# A helical minibinder against an IclR-type helix-turn-helix domain

The starting design is a 69-residue minibinder that lays two helices against its target, an HTH iclR-type domain-containing protein from Mycobacteriaceae.

Target sequence: MLSVKAFRGGSHPLSHFRHENGMTQAPIDSPVSAAPGSQTLARGLQALQLVAEAKGGLTIQHVADHIGVHRTIAYRLLSTLASYRLVAKAEDGRFRAAAGLAALGASFDNN

Starting design: SETERKIADTKEWQAGTREDIKFFKRLLAKAKKAGNEAGIAEFAGEIAEDRQRLKRFKRRIEALEAQLQ

The predicted pose of the binder on its target:
């Protein structure tokens, strides 16, 4: 009764994520959740991590390609992150981590 | 060679910025068809900022090219 459930329509079985090692992109540090209701948040967090870890910043297209979403979706993720000052579009036109991220980290230090 | 590398990087920034302008122009056209006034202002603003970036990149390349002499 617990099926993997609904399969999401055109989705394919787990083994088709990537045949190179099946589900092997074992998301070593991927916080990835299989739950559909949190996908947008997961994608936004992935975009933040990508931008924060990139040397030299990322374009909208770079983020779209890495996350596997359309460019419009990547723009909206980045725009949302920028509204919270977690990323910013730098002088070179690329997105980089911004000061809000450091402020967030400082808040966690109070725990 | 470091100067040549900076010139190449700046040209990549130009290319990326030109691609972004094309993307925002398409979003702007959709916003206009939909009567989405907030979207119109948002995407027009993005285009204007990117055009200013292109002007700055051009000046940066000119300054870097002068250093090669």
């Amino acid at each position: 009764m617990l099926s993997v459930k609904a399969f999401r329509g055109g989705s394919h079985p787990l083994s088709h994520f990537r045949h190179e090692n099946g589900m092997t992109q074992a998301p070593i540090d991927s916080p990835v959740s299989a739950a559909p209701g949190s996908q947008t948040l997961a994608r936004g967090l992935q975009a933040l991590q990508l931008v924060a870890e990139a040397k030299g910043g990322l374009t909208i297209q770079h983020v779209a390609d890495h996350i596997g979403v359309h460019r419009t979706i990547a723009y909206r993720l980045l725009s949302t992150l920028a509204s919270y000052r977690l990323v910013a579009k730098a002088e070179d036109g690329r997105f980089r981590a911004a000061a809000g991220l450091a402020a967030l980290g400082a808040s966690f230090d109070n725990n | 060679s470091e100067t040549e590398r900076k010139i190449a990087d700046t040209k990549e920034w130009q290319a990326g910025t030109r691609e972004d302008i094309k993307f925002f122009k398409r979003l702007l056209a959709k916003a206009k068809k939909a009567g989405n006034e907030a979207g119109i202002a948002e995407f027009a603003g993005e285009i204007a900022e990117d055009r200013q970036r292109l002007k700055r990149f051009k000046r940066r390349i000119e300054a870097l090219e002068a250093q090669l002499q």

The binder's F23, F24, E42 and F43 gather around Y75 on a target helix. Its D20, E46 and D50 form salt bridges with K89 on a target strand, and its W13, R53, R56 and F57 meet the target's turn from A90 to G93. Every structure and effect described here is a model's prediction, plausible but untested by experiment.

Each variant is built on and compared with the current lead, which is initially the starting design.

## Helix 1

We begin with L to H at position 27. This form is predicted to perform worse than the current lead. Leucine only grazes the target's T72, whereas histidine packs against it and forms a hydrogen bond. The added contact does not explain the loss, though partly burying a polar ring may carry a cost.

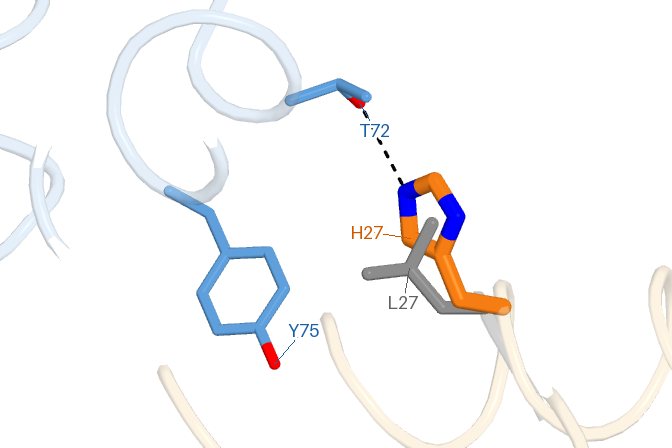
L to H at position 27 near the target's T72 and Y75, with the old side chain gray, the new one orange and target residues blue. Only one of the repeated predictions is pictured each time, with dashes for its possible hydrogen bonds; the description keeps to bonds found in a majority of the models.

Introducing F to R at position 23 sharply decreases predicted affinity. Phenylalanine lies against the target's R71, T72 and Y75; with arginine, the model cannot place the binder reliably. A flexible positive side chain is probably a poor substitute for a nonpolar ring, especially beside R71.

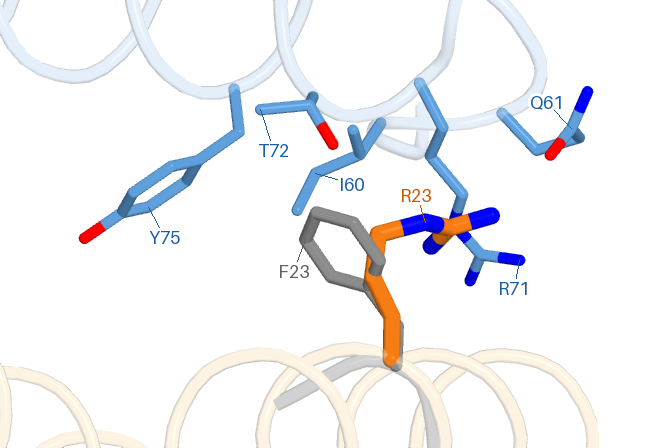
F to R at position 23, overlaid on the earlier pose, with the target's R71, T72 and Y75.

T to V at position 10 strengthens the modelled interaction and is carried forward. Neither residue keeps a steady contact with the target, so any benefit from exchanging a hydroxyl for a methyl is presumably indirect.

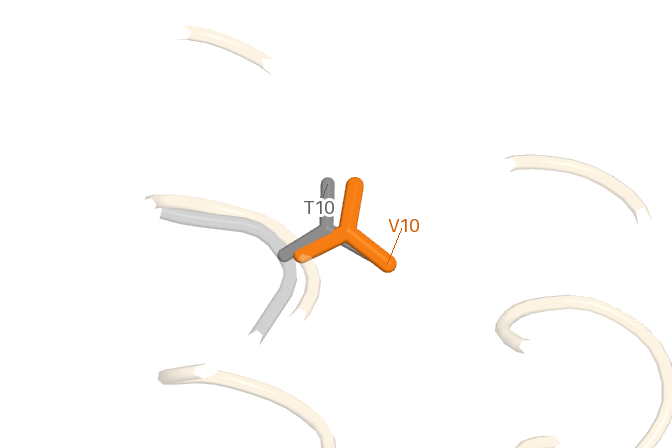
T to V at position 10, with no target residue close enough to draw.

With F to I at position 24, the predicted interaction suffers badly. Phenylalanine packs against the target's I60 and Y75, and the isoleucine variant finds no dependable binding arrangement. Both residues are hydrophobic, which suggests that the ring's reach and flat shape matter.

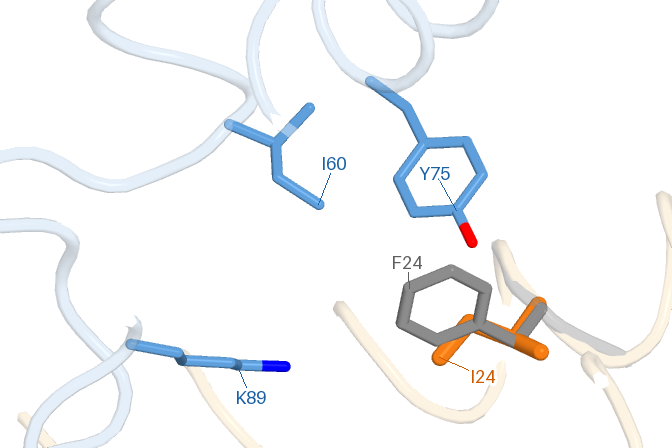
F to I at position 24, overlaid on the earlier pose, with the target's I60, Y75 and K89.

K to E at position 6 leaves computed binding about where it was, and the lead stands. Neither charge engages the target. The binder's F24 loses its contact with the target's I60, apparently at little cost.

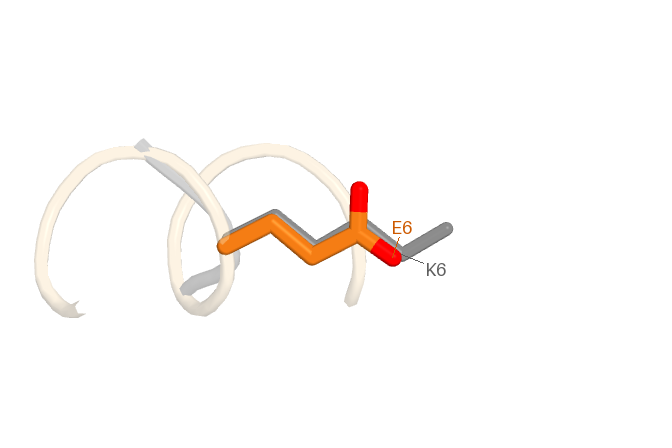
K to E at position 6, with no target residue in range.

The form with A to P at position 15 is predicted to perform on a par with the current lead and is not kept. Neither residue holds a target contact, although the binder's E12 loses a salt bridge to the target's R94. Proline often disrupts helices, but the model tolerates it here.

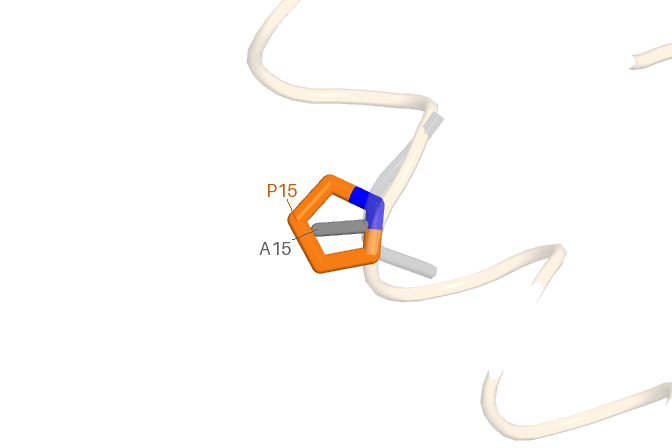
A to P at position 15, with no target residue near enough to show.

## Helix 2 and its helix 1 neighbours

Introducing E to K at position 49 increases predicted affinity, making this variant the current lead. Neither side chain contacts the target steadily. Elsewhere, the binder's F24 leaves the target's I60, and its E46 stops pairing with the target's K89. The contacts do not account for the gain.

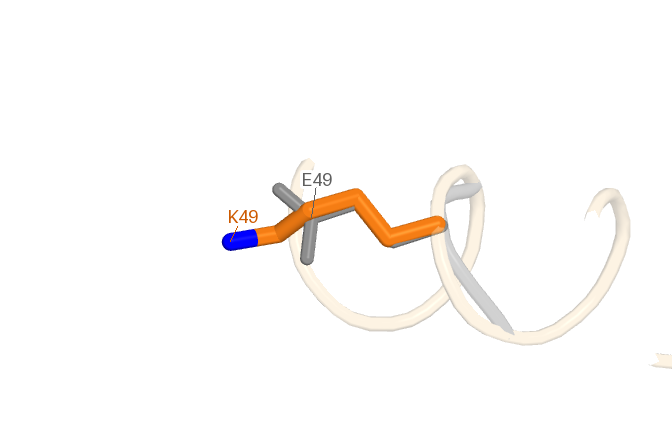
E to K at position 49, with the old binder overlaid on the new pose and no target residue in range.

Together, L to G at position 27 and E to I at position 42 greatly weaken the modelled interaction. No convincing placement remains. Isoleucine cannot reproduce E42's hydrogen bond to the target's Y75 or its salt bridge to R76, while glycine removes the side chain near T72 and may loosen helix 1. Either edit could be responsible.

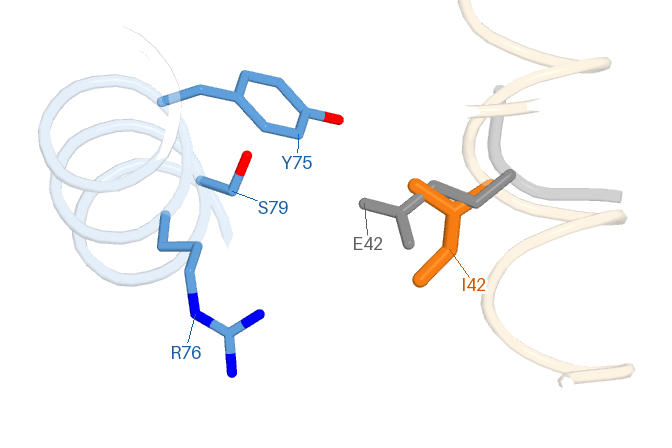
E to I at position 42, with the target's Y75, R76 and S79.

With E to D at position 12 and E to R at position 42, the predicted interaction suffers heavily. The shorter D12 gives up the salt bridge and only brushes the target's R94. R42 merely skims the target's Y75 and S79, putting positive charge where glutamate paired with R76. Both edits remove plausible attractions, so we cannot divide the blame.

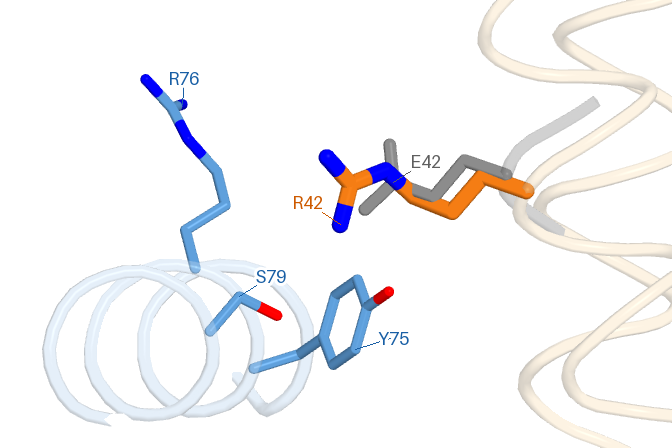
E to R at position 42, with the target's Y75, R76 and S79.

## The binder surface facing D92 and R94

W to F at position 13 leaves computed binding essentially unmoved and is not adopted. The smaller ring still packs against the target's D92 and also meets R94, while the binder's F57 loses contact with the target's E91. Tryptophan's full bulk seems unnecessary.

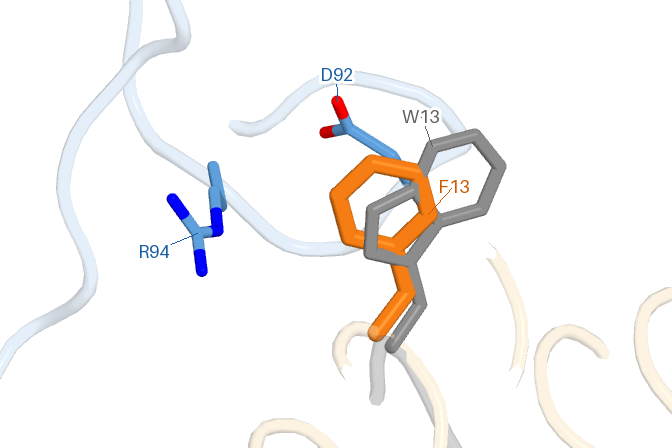
W to F at position 13, beside the target's D92 and R94.

The form combining G to E at position 16 with N to D at position 36 is predicted to outperform the current lead, and both edits are kept. Where glycine made no steady contact, E16 packs against the target's T59 and forms a salt bridge with R94. Position 36, in a binder loop, has no lasting target contact before or after. The new bridge and glutamate's greater helix propensity are attractive explanations, but neither edit is tested alone.

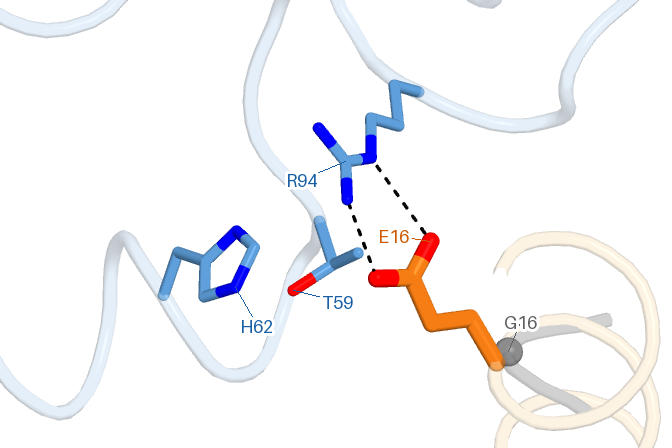
G to E at position 16, with the target's T59, H62 and R94.

## The binder surface facing K89 and Y75

Introducing R to W at position 53 greatly decreases predicted affinity. Arginine packs against the target's K89 and G93 and hydrogen bonds to the backbone of A90 and E91. With tryptophan, the binding arrangement becomes uncertain. Those backbone bonds probably outweigh the like charge of K89, and a rigid indole is poorly shaped to replace them.

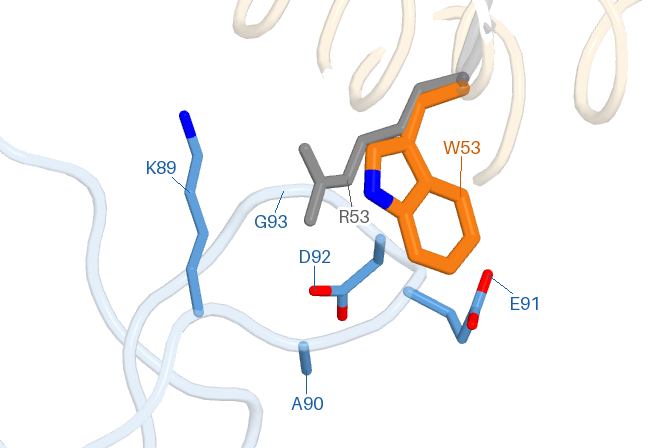
R to W at position 53, overlaid on the earlier pose, with target residues K89 to G93.

F to Y at position 23 severely weakens the modelled interaction. Tyrosine still packs against the target's R71, T72 and Y75, but loses the contact with I60 that phenylalanine makes in the current lead. The binder's D20 gains a salt bridge to the target's R71 without rescuing the variant. As with arginine, added polarity seems unwelcome here.

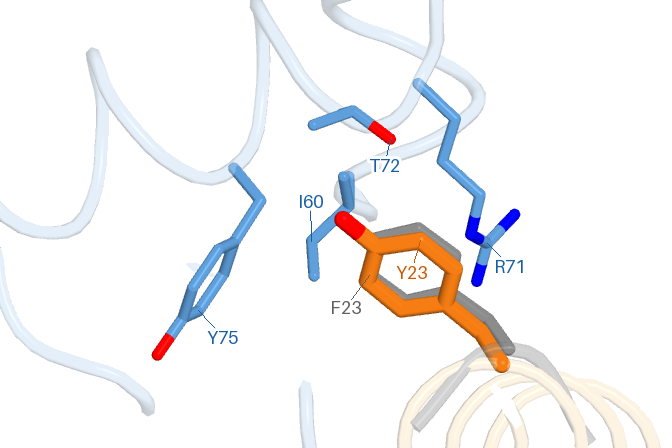
F to Y at position 23, among the target's I60, R71, T72 and Y75.

With E to Y at position 46, the predicted interaction suffers greatly. Glutamate only lightly touches the target's Y75 and K89. Tyrosine packs against Y75, as the binder's L27 now does, while its E42 stops doing so. The ring may crowd an occupied surface, and it removes negative charge near K89.

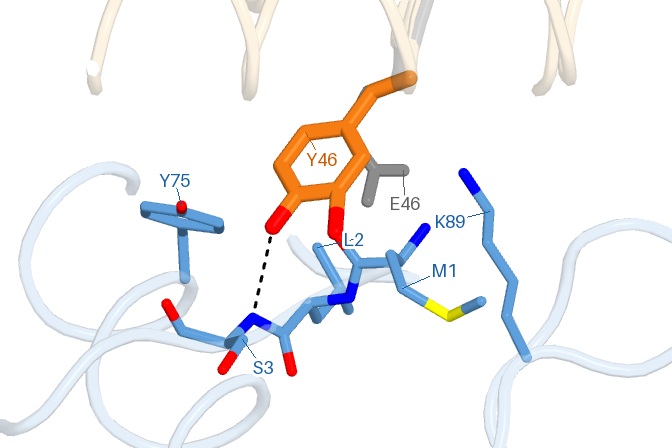
E to Y at position 46, with the target's Y75 and K89.

## Helix 1 from position 13 to position 23

W to N at position 13 leaves computed binding roughly where it was, so the lead is unchanged. Asparagine packs against the target's D92 as tryptophan does. This contact apparently does not require an aromatic ring.

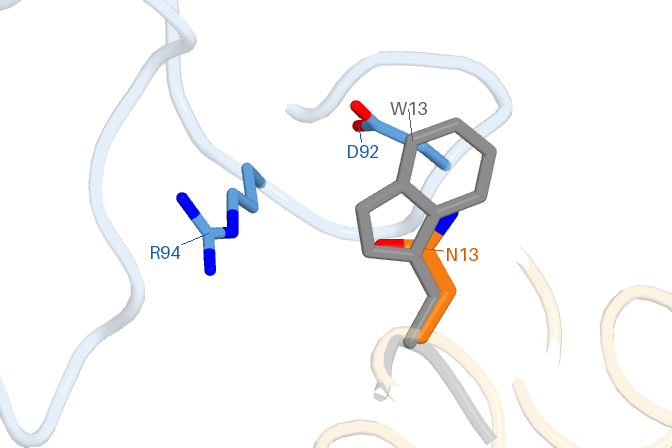
W to N at position 13, beside the target's D92 and R94.

The form with W to I at position 13 and F to R at position 23 is predicted to perform far worse than the current lead. The model cannot settle on a placement, leaving neither the contact with the target's D92 nor the packing around Y75 assured. Position 13 has tolerated other edits, so arginine is the likelier cause.

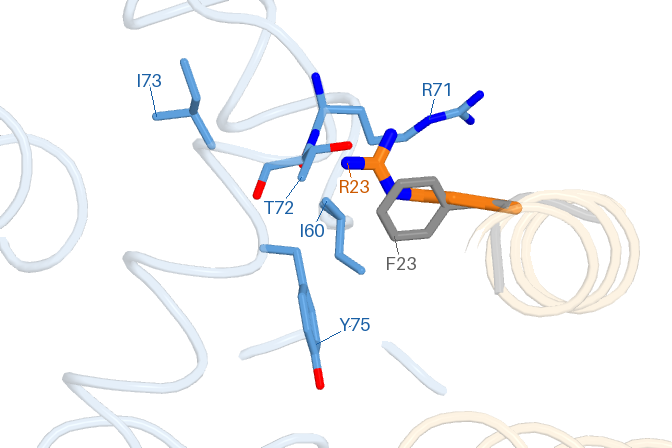
F to R at position 23, overlaid on the earlier pose, with the target's I60, R71, T72 and Y75.

Introducing F to R at position 23 alone into the current lead again cuts predicted affinity steeply. Phenylalanine's packing against the target's I60, R71, T72 and Y75 gives way to an unreliable arrangement. Arginine is therefore enough to explain the preceding result.

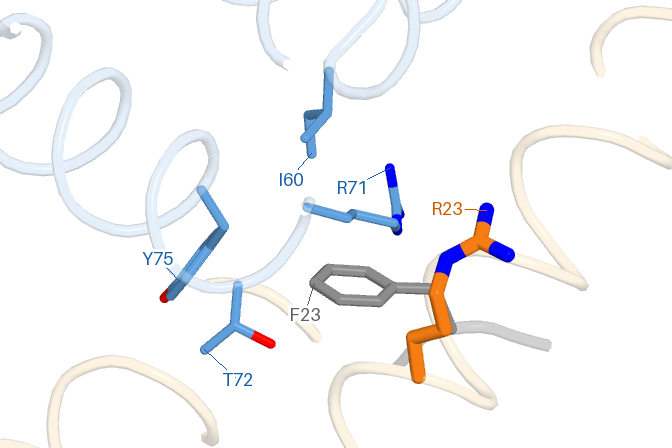
F to R at position 23, with the target's I60, R71, T72 and Y75.

Combining D to W at position 20 with F to E at position 23 drastically weakens the modelled interaction. No trustworthy placement emerges. Tryptophan cannot form D20's salt bridge to the target's K89, and glutamate replaces a well-packed ring with a charge. The result fits a preference for nonpolar packing at position 23, but does not separate the edits.

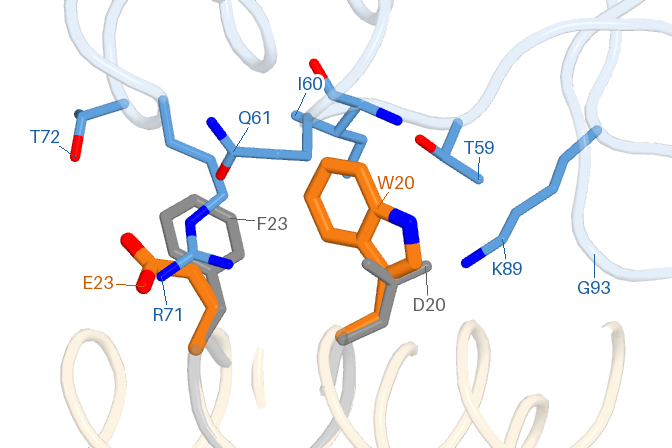
D to W at position 20 and F to E at position 23, overlaid on the earlier pose, with target residues including I60, R71 and K89.

## What this target wants

The best design carries T to V at position 10, G to E at position 16, N to D at position 36 and E to K at position 49. It is predicted to bind far better than the start, with a confidently modelled interface.

Final design: SETERKIADVKEWQAETREDIKFFKRLLAKAKKAGDEAGIAEFAGEIAKDRQRLKRFKRRIEALEAQLQ

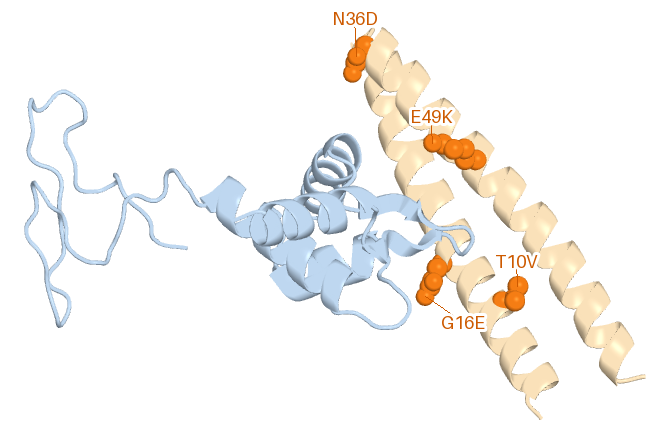
The final complex, with the target pale blue, the binder pale orange and side chains that differ from the start shown as orange spheres.

The predictions favor phenylalanine at binder positions 23 and 24, against the target's helical patch around Y75, and arginine at position 53 to hydrogen bond with the backbone of A90 and E91. The binder's F43 also rests on Y75, though it is never varied.

Around these, the favored design matches acids to the target's basic residues: E12 and E16 to R94, and D20 and D50 to K89. Its E42 hydrogen bonds to the target's Y75. None of these acids is tested in isolation, so their individual worth is less certain. Binder position 13 accepts a smaller ring or an amide, and V10 and K49 are favored without steady target contacts.

The predictions argue against charge or a hydroxyl at position 23, isoleucine at 24, histidine at 27, and bulky rings at 46 or 53. At positions 27 and 46, closer packing comes with poorer predicted binding, so an added contact is not enough to justify an edit.